# Substitutions in a minibinder against a Streptomyces ANTAR domain protein

The target was an ANTAR domain-containing protein from Streptomyces.

Target sequence: MELLREREQLRQAMQEQPVIDMACGVLMVGFACDLREAKSLLAAVAGRADASVREVAEAVASAARGKPLPELLQEHLVTAARARQTGRT

Starting binder sequence: SLPSLYFDIMFSMAGIVKAAGPSAEDVATISEKLKKLADLMLGTDDDEATDEDFDEIEEEIRKLYAFVKEKLPDYFDEEKLQEFLRKLREER

Backbone model:
Amino acid sequence: MELLREREQLRQAMQEQPVIDMACGVLMVGFACDLREAKSLLAAVAGRADASVREVAEAVASAARGKPLPELLQEHLVTAARARQTGRT
Amino acid sequence: SLPSLYFDIMFSMAGIVKAAGPSAEDVATISEKLKKLADLMLGTDDDEATDEDFDEIEEEIRKLYAFVKEKLPDYFDEEKLQEFLRKLREER
């Protein structure tokens, strides 16, 4: 519990990370979610793909520039987005 | 594929939102339209999508771009709209 809160605070201290902010904005718009949910989506995808949040965010930002999103990340993002749409309160 | 096309549209809209800086209300409208497209384009396998599914997707893409044309005319790109519609027809 406290470790998750401390990780969230560390992420906020790294707010000079433009690629993560860009990726969050993209997800907020695309899935109609807030910043907290966008960060949670990135973390969930990163965890399932065994990749860092930065690596996922870079892939999302590169996709905004026309590079295809890697298929594995796309599958995890679809899964996470569907779960939020069907099971969220 | 439909998921790939959805992400192309989503990323195009995200670029417009960042560049134009629309009102919170207009961002919410764009976001709701993108969410509906996500439900349609990510919820069904390409191989199982019907003609009705493709017609609904096309209609929602046109509604999204009509909103951009109305609210953010400087950022409306007819060529991009036609490119997305062509790609959608190629998926059919």

All structures and binding effects described here were predicted by computation, and none is an experimental finding.

## 1. Position 11

Against the target, the mutant with tryptophan in place of the binder's Phe11 was predicted to perform on a par with the starting design, which remained the incumbent. From the first helix, Phe11 lay against the target's Val26, Val60, Ala63 and Ala64. Tryptophan gave up Ala64 but reached Leu69 and Leu77. This hydrophobic patch apparently had room for a larger ring without rewarding it.

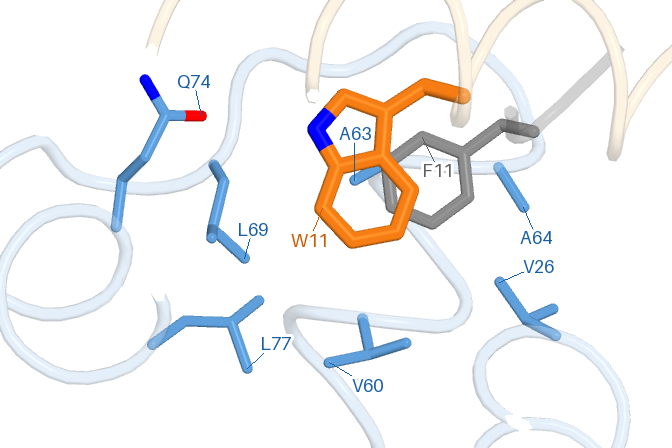
Tryptophan (orange) in place of Phe11 (gray), with target residues in blue, including Val26, Val60, Ala63, Leu69 and Leu77. Here and below, any dashes link polar atoms that lie close in one sampled model; the text goes by what most predictions agree on, which may be fewer bonds.

## 2. Position 11

With isoleucine in place of Phe11, the prediction was looser binding. The mutant could not be placed reliably on the target. Isoleucine is hydrophobic, but it is short and branches next to the backbone, so it probably could not span the surface from the target's Val26 to Ala64 as the ring had.

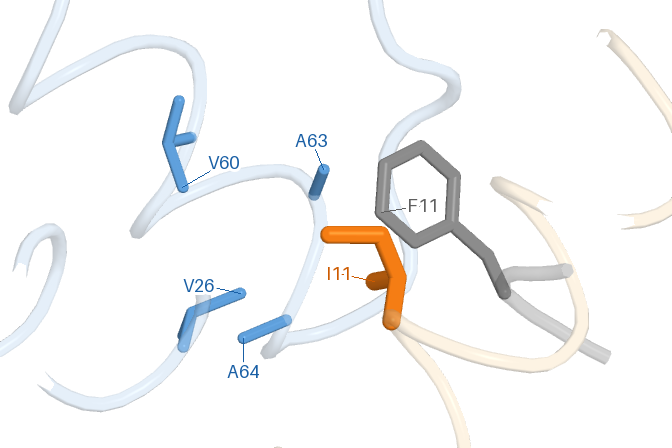
Isoleucine in place of Phe11, with the target's Val26, Val60, Ala63 and Ala64.

## 3. Positions 7 and 39

Binding was evaluated for lysine in place of Phe7 and glutamine in place of Asp39, which together hurt predicted binding. Phe7 had rested against the target's Gln74, Leu77 and Val78, while Asp39, on the binder's second helix, had hydrogen-bonded to the target's Gln85. No dependable complex emerged. Putting a charge against nonpolar side chains was a plausible cost, but neither substitution was tested alone.

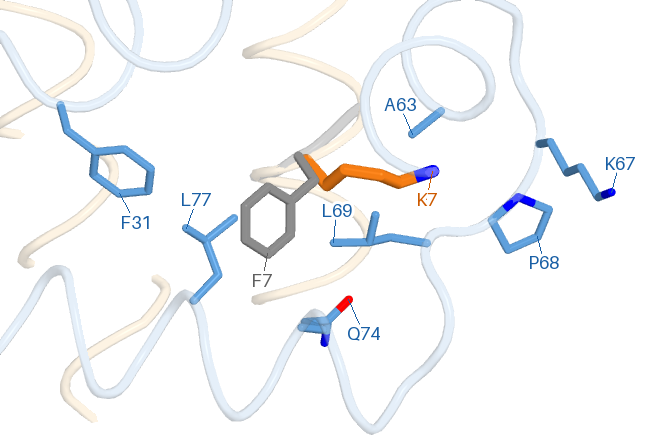
Lysine in place of Phe7, laid onto the earlier design's pose, with target residues including Phe31, Leu69, Gln74 and Leu77.

## 4. Position 31

The mutant with tyrosine in place of Ser31 performed worse than the incumbent in the prediction. This second-helix serine had hydrogen-bonded to the target backbone at Met28 and Val29 and touched Val29 and Ala32. The mutant's position was uncertain. Tyrosine also has a hydroxyl, but at the far end of a bulky ring, which probably did not suit so close an approach.

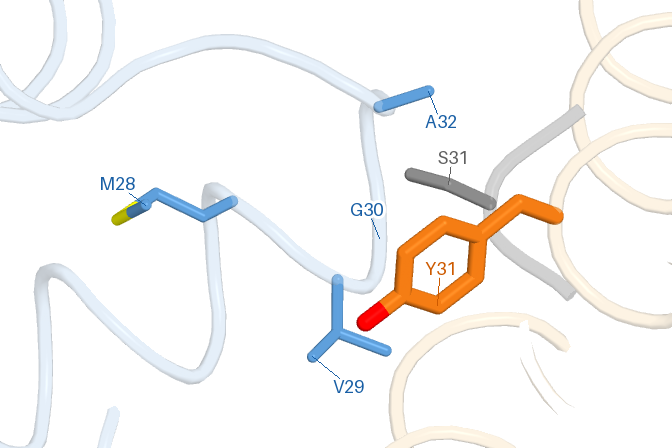
Tyrosine in place of Ser31, with the target's Met28, Val29, Gly30 and Ala32.

## 5. Positions 3 and 18

Introducing aspartate in place of Pro3 and tyrosine in place of Lys18 left predicted binding steady. Proline had grazed the target's Gln74, and aspartate grazed Val78 instead. Tyrosine kept the lysine's contact with the target's Met22 and added a hydrogen bond to its backbone. That bond brought the pair no net gain, although opposing effects of the two substitutions could not be excluded.

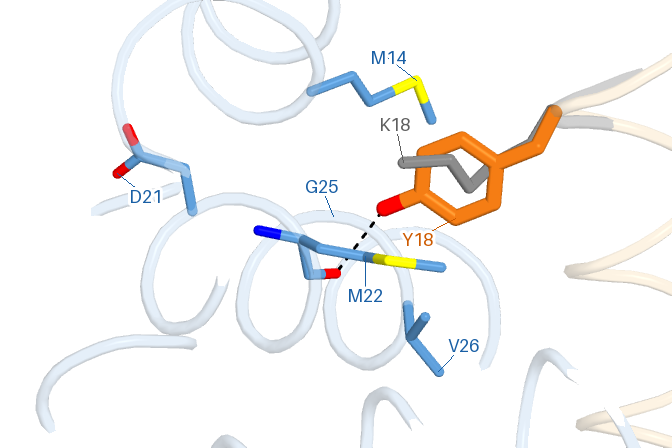
Tyrosine in place of Lys18, with the old binder laid onto the new pose and target residues including Asp21, Met22 and Val26.

## 6. Position 11

Leucine in place of Phe11 hurt computed binding. Nothing could be said with confidence about how this mutant sat on the target's Val26, Val60, Ala63 and Ala64. Leucine suits a helix better than isoleucine does, yet both fell short where tryptophan held level. The patch therefore seemed to need a broad aromatic surface.

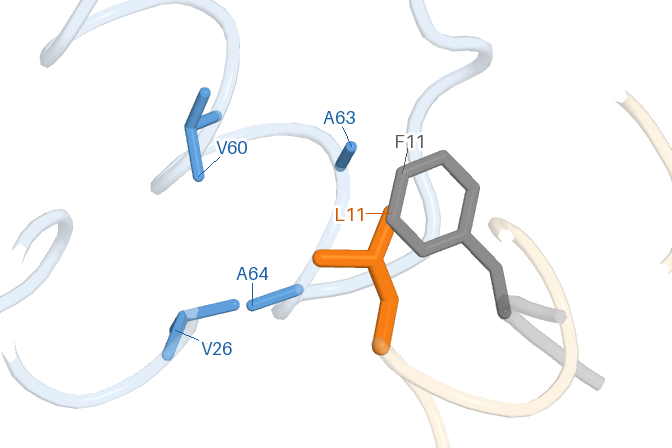
Leucine in place of Phe11, with the target's Val26, Val60, Ala63 and Ala64.

## 7. Position 15

The mutant with serine in place of Gly15 was predicted to outperform the incumbent and took its place. Glycine had made no consistent contact, whereas serine just reached the target's Ala64. So light a touch explained little. Serine may also have steadied the first helix, since glycine's flexibility makes helix formation costly.

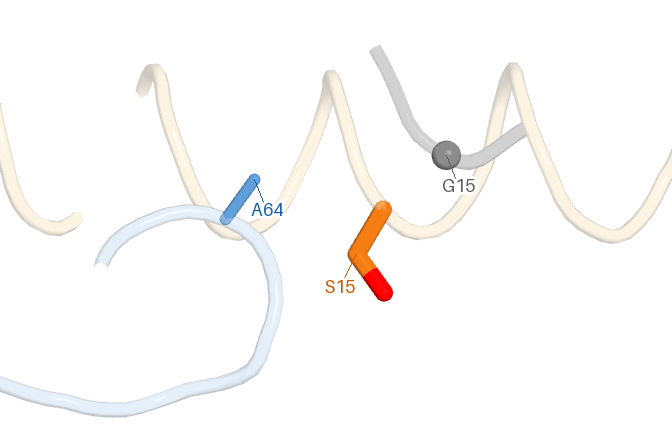
Serine in place of Gly15, with the target's Ala64.

## 8. Position 6

With methionine in place of Tyr6, modelled binding became looser. Tyrosine had hydrogen-bonded to the backbone of the target's Gly30 and leaned against its Phe31. Methionine, with neither hydroxyl nor ring, made no lasting contact. The binder's Ala38 and Leu42 also lost the target's Phe31, and Phe11 lost Val60. New contacts from the binder's Met10 to Phe31 and Val17 to Val29 did not compensate, suggesting that the tyrosine helped seat both helices.

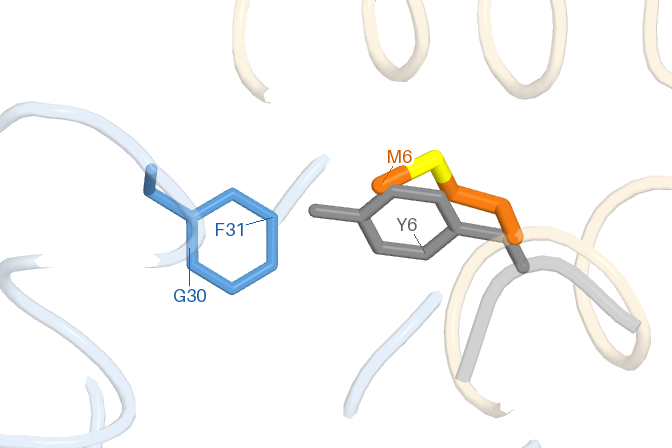
Methionine in place of Tyr6, with the target's Gly30 and Phe31.

## 9. Positions 7 and 11

Binding was evaluated for histidine in place of Phe7 and methionine in place of Phe11, which severely hurt predicted binding. In the incumbent, Phe7 covered the target's Phe31, Gln74, Leu77 and Val78, and Phe11 covered the neighbouring patch from Val26 to Leu69. No credible arrangement was found for the mutant. Histidine is smaller and more polar than phenylalanine, and methionine has no ring, so either or both could have weakened this hydrophobic core.

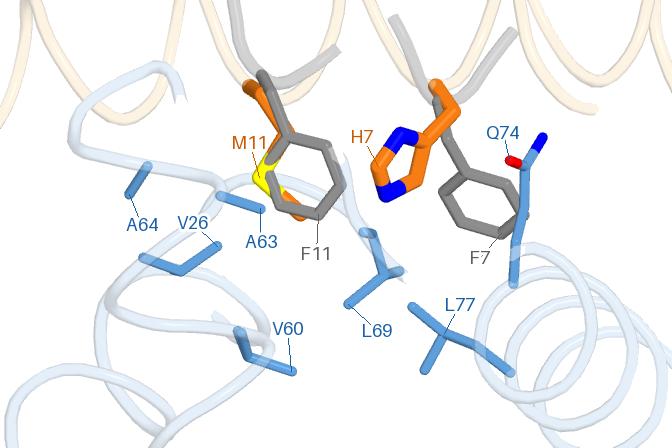
Histidine in place of Phe7 and methionine in place of Phe11, with target residues including Val26, Val60, Leu69, Gln74 and Leu77.

## 10. Positions 10 and 34

The mutant with serine in place of Met10 and asparagine in place of Leu34 was computed to perform worse than the incumbent. The original side chains converged from the two helices on the target's Gly30, with Met10 also meeting Val26 and Leu34 meeting Val29. The mutant had no well-defined placement. Shorter, polar groups presumably covered this nonpolar surface poorly, though their separate effects were unknown.

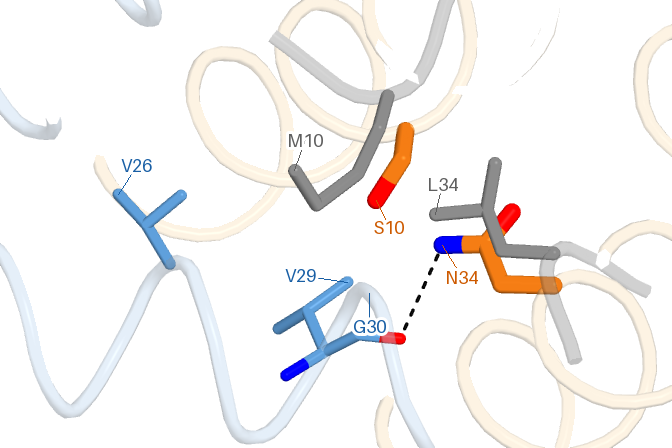
Serine in place of Met10 and asparagine in place of Leu34, with the target's Val26, Val29 and Gly30.

## 11. Position 3

Introducing glycine in place of Pro3 gave much tighter predicted binding, and this mutant became the incumbent. Proline had by then been resting on the target's Val78, whereas glycine only brushed Val78 and Arg82. The gains lay nearby: the binder's Ser4 and Asp8 formed hydrogen bonds with the target's Gln74, and Phe7 reached Ala81, although Phe11 lost Ala64. Glycine's small size or flexibility may have let the start of the helix settle closer. Merely removing proline seemed insufficient, since the earlier double mutant with aspartate here had gained nothing.

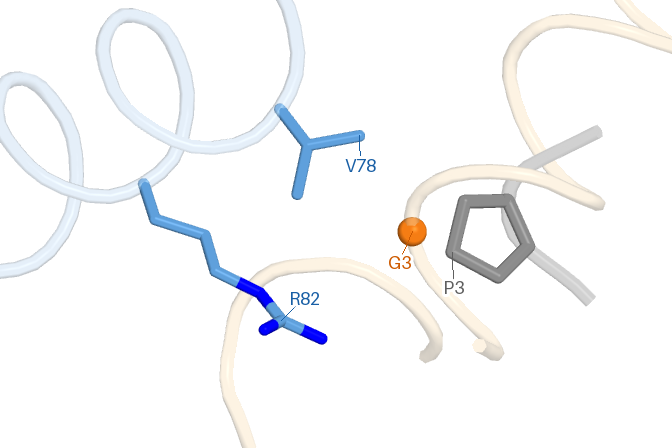
Glycine in place of Pro3, with the target's Val78 and Arg82.

## 12. Position 49

Valine in place of Ala49 greatly hurt modelled binding. Neither residue made a persistent target contact from this binder loop, and the only loss was between the binder's Phe7 and the target's Gln74. The contacts did not account for so large an effect. A branched side chain may have disturbed the loop's conformation.

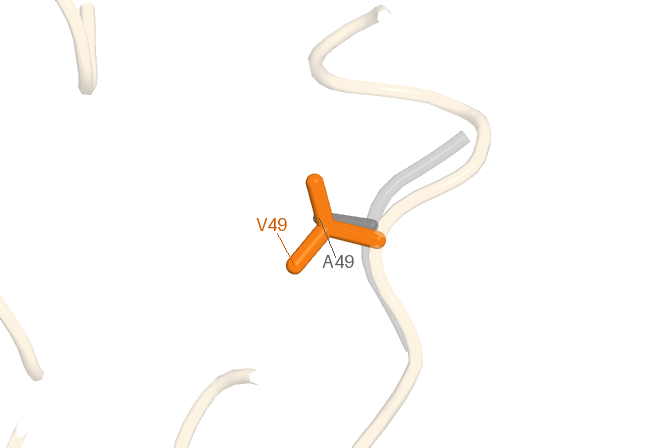
Valine in place of Ala49, with no target residue close enough to be drawn.

## 13. Positions 10 and 17

The mutant with leucine in place of Met10 and isoleucine in place of Val17 was predicted to perform better than the incumbent and succeeded it. Leucine kept methionine's contacts with the target's Val26 and Gly30. Isoleucine skimmed the target's Val29, which valine no longer touched consistently, while the binder's Phe11 lost Val60 and Leu77. A less flexible side chain at 10 or a longer one at 17 might have improved the fit, but the contacts did not settle which.

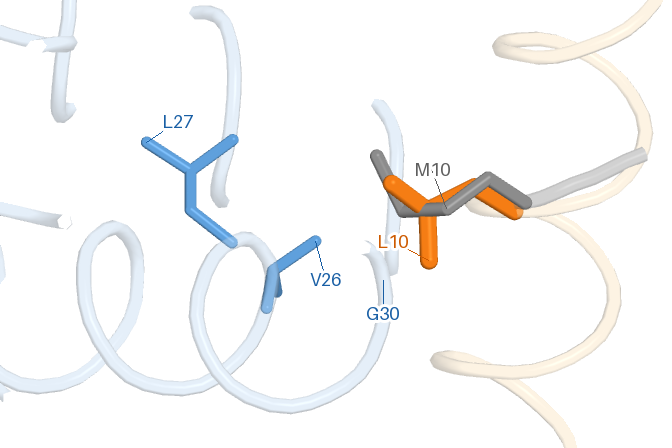
Leucine in place of Met10, with the target's Val26, Leu27 and Gly30.

## 14. Position 4

With lysine in place of Ser4, predicted binding held steady, and the substitution was not kept. Serine had hydrogen-bonded to the target's Gln74 through both side chain and backbone. Lysine retained the backbone bond, lay along Gln74 and Glu75, and formed salt bridges with the target's Glu71 and Glu75. Elsewhere, the binder's Lys18 lost Met22. Surface salt bridges compete with water, which may explain why they brought no net benefit.

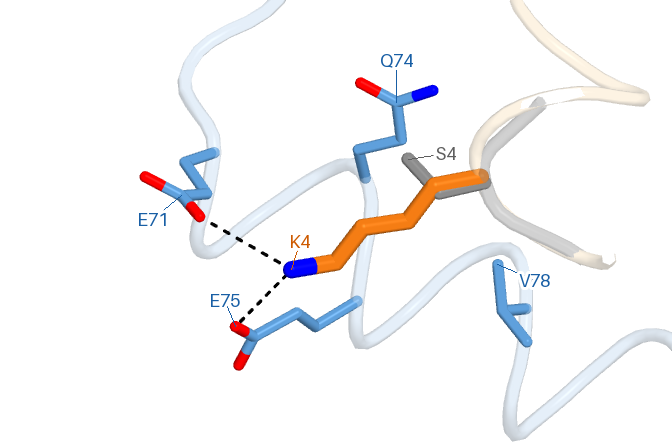
Lysine in place of Ser4, with the target's Glu71, Gln74, Glu75 and Val78.

## 15. Position 31

Binding was evaluated for arginine in place of Ser31, which sharply hurt predicted binding. Arginine still touched the target's Val29, but the hydrogen bond moved from the backbone of Val29 to that of Met28. The binder's Leu10 and Ile17 even gained contact with Val29. These changes did not explain the drop, although, as with tyrosine, a large side chain probably fitted poorly here.

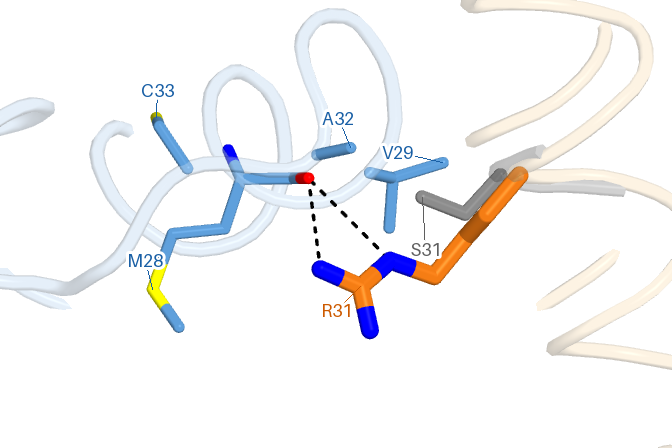
Arginine in place of Ser31, with the target's Met28, Val29, Ala32 and Cys33.

## 16. Position 17

The mutant with leucine in place of Ile17 performed on a par with the incumbent in the prediction, so isoleucine stayed. Leucine made fuller contact with the target's Val29. However, the binder's Lys18 left the target's Met22 and came near its Arg65, a like charge. Better packing and repulsion may have cancelled, or the position may simply have tolerated either isomer.

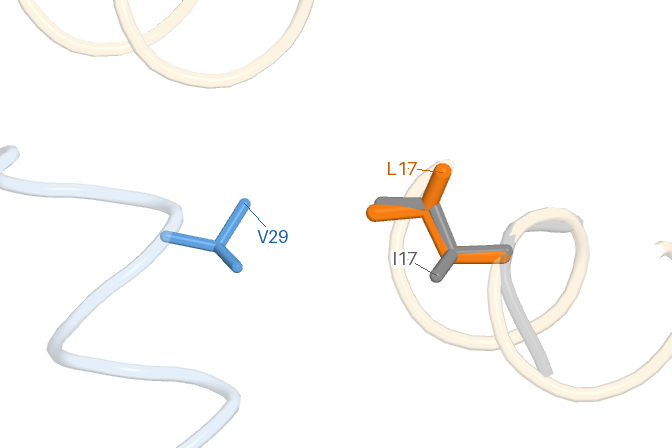
Leucine in place of Ile17, with the target's Val29.

## 17. Positions 17 and 31

Introducing valine in place of Ile17 and phenylalanine in place of Ser31 gave much looser predicted binding. Both original residues had met the target's Val29, isoleucine lightly and serine with a hydrogen bond to its backbone. The mutant could not be positioned with any certainty. Phenylalanine was the likelier cause, since earlier incumbents had carried Val17 and other large residues at 31 had fared badly, but the pairing left this unproven.

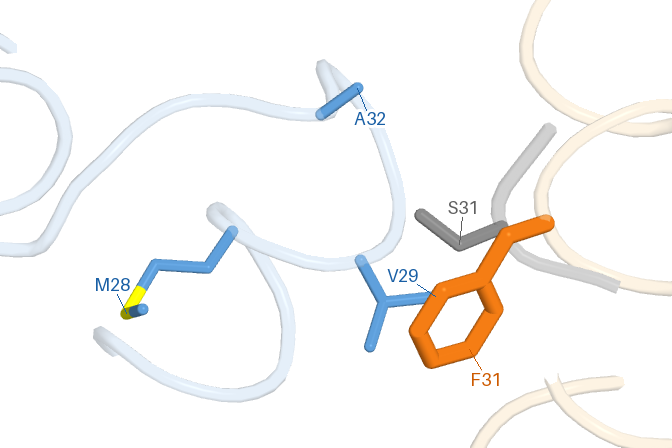
Phenylalanine in place of Ser31, with the target's Met28, Val29 and Ala32.

## 18. Position 42

Tyrosine in place of Leu42 greatly hurt computed binding. From the second helix, leucine had nestled against the target's Phe31 and Arg82, with a backbone hydrogen bond to Arg82. No trustworthy complex was obtained for the mutant. A long, rigid ring may have crowded the site and displaced that backbone.

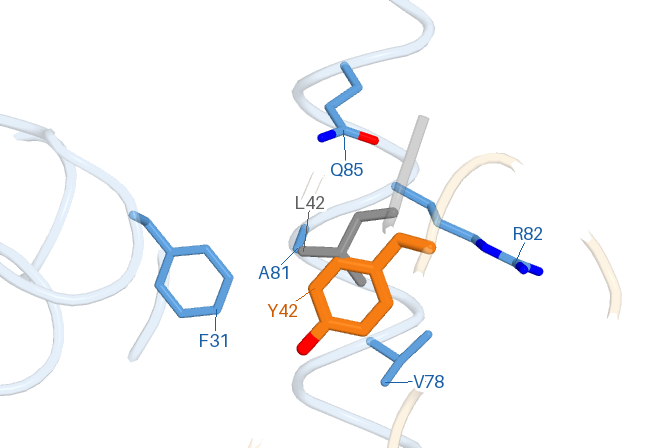
Tyrosine in place of Leu42, with the target's Phe31, Val78, Ala81, Arg82 and Gln85.

## The final design

The best design was mutant 13, which carried glycine in place of Pro3, leucine in place of Met10, serine in place of Gly15 and isoleucine in place of Val17. It was predicted to bind far better than the starting design, with a confidently modelled interface.

Final binder sequence: SLGSLYFDILFSMASIIKAAGPSAEDVATISEKLKKLADLMLGTDDDEATDEDFDEIEEEIRKLYAFVKEKLPDYFDEEKLQEFLRKLREER

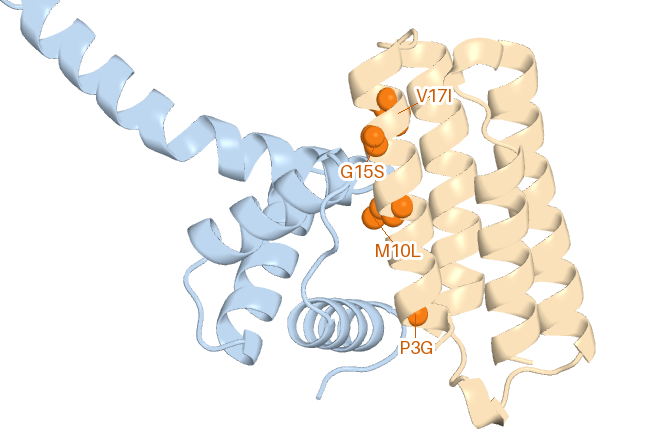
The whole final complex, with the target pale blue, the binder pale orange and the side chains that differ from the start as orange spheres.

## What the target wanted from a binder

The predictions favored an aromatic core on the binder's first helix. Tyr6 bonded to the target's Gly30 backbone and met its Phe31, while Phe7 covered Phe31, Leu77, Val78 and Ala81, though it was only ever replaced in double mutants. Position 11 needed a large ring against the target's Val26, Ala63 and Leu69. Aliphatic residues at binder positions 10, 17 and 34 suited the target's Val26, Val29 and Gly30, and leucine at 42 suited its Phe31 and Arg82.

Small residues were favored at binder positions 3, 15 and 31. In the final model, Gly3 accompanied hydrogen bonds from Ser4 and Asp8 to the target's Gln74, while Ser15 and Ser31 bonded to the target backbone at Ala64 and Val29. At the rim, the binder's Asp39 bonded to Gln85 and its Asp46 formed a salt bridge with Arg82.

The predictions argued against losing the rings at 6 and 11, placing polar residues in the hydrophobic core, and adding bulk at 31, 42 or loop position 49. Extra hydrogen bonds and salt bridges at the edge did not by themselves ensure tighter predicted binding.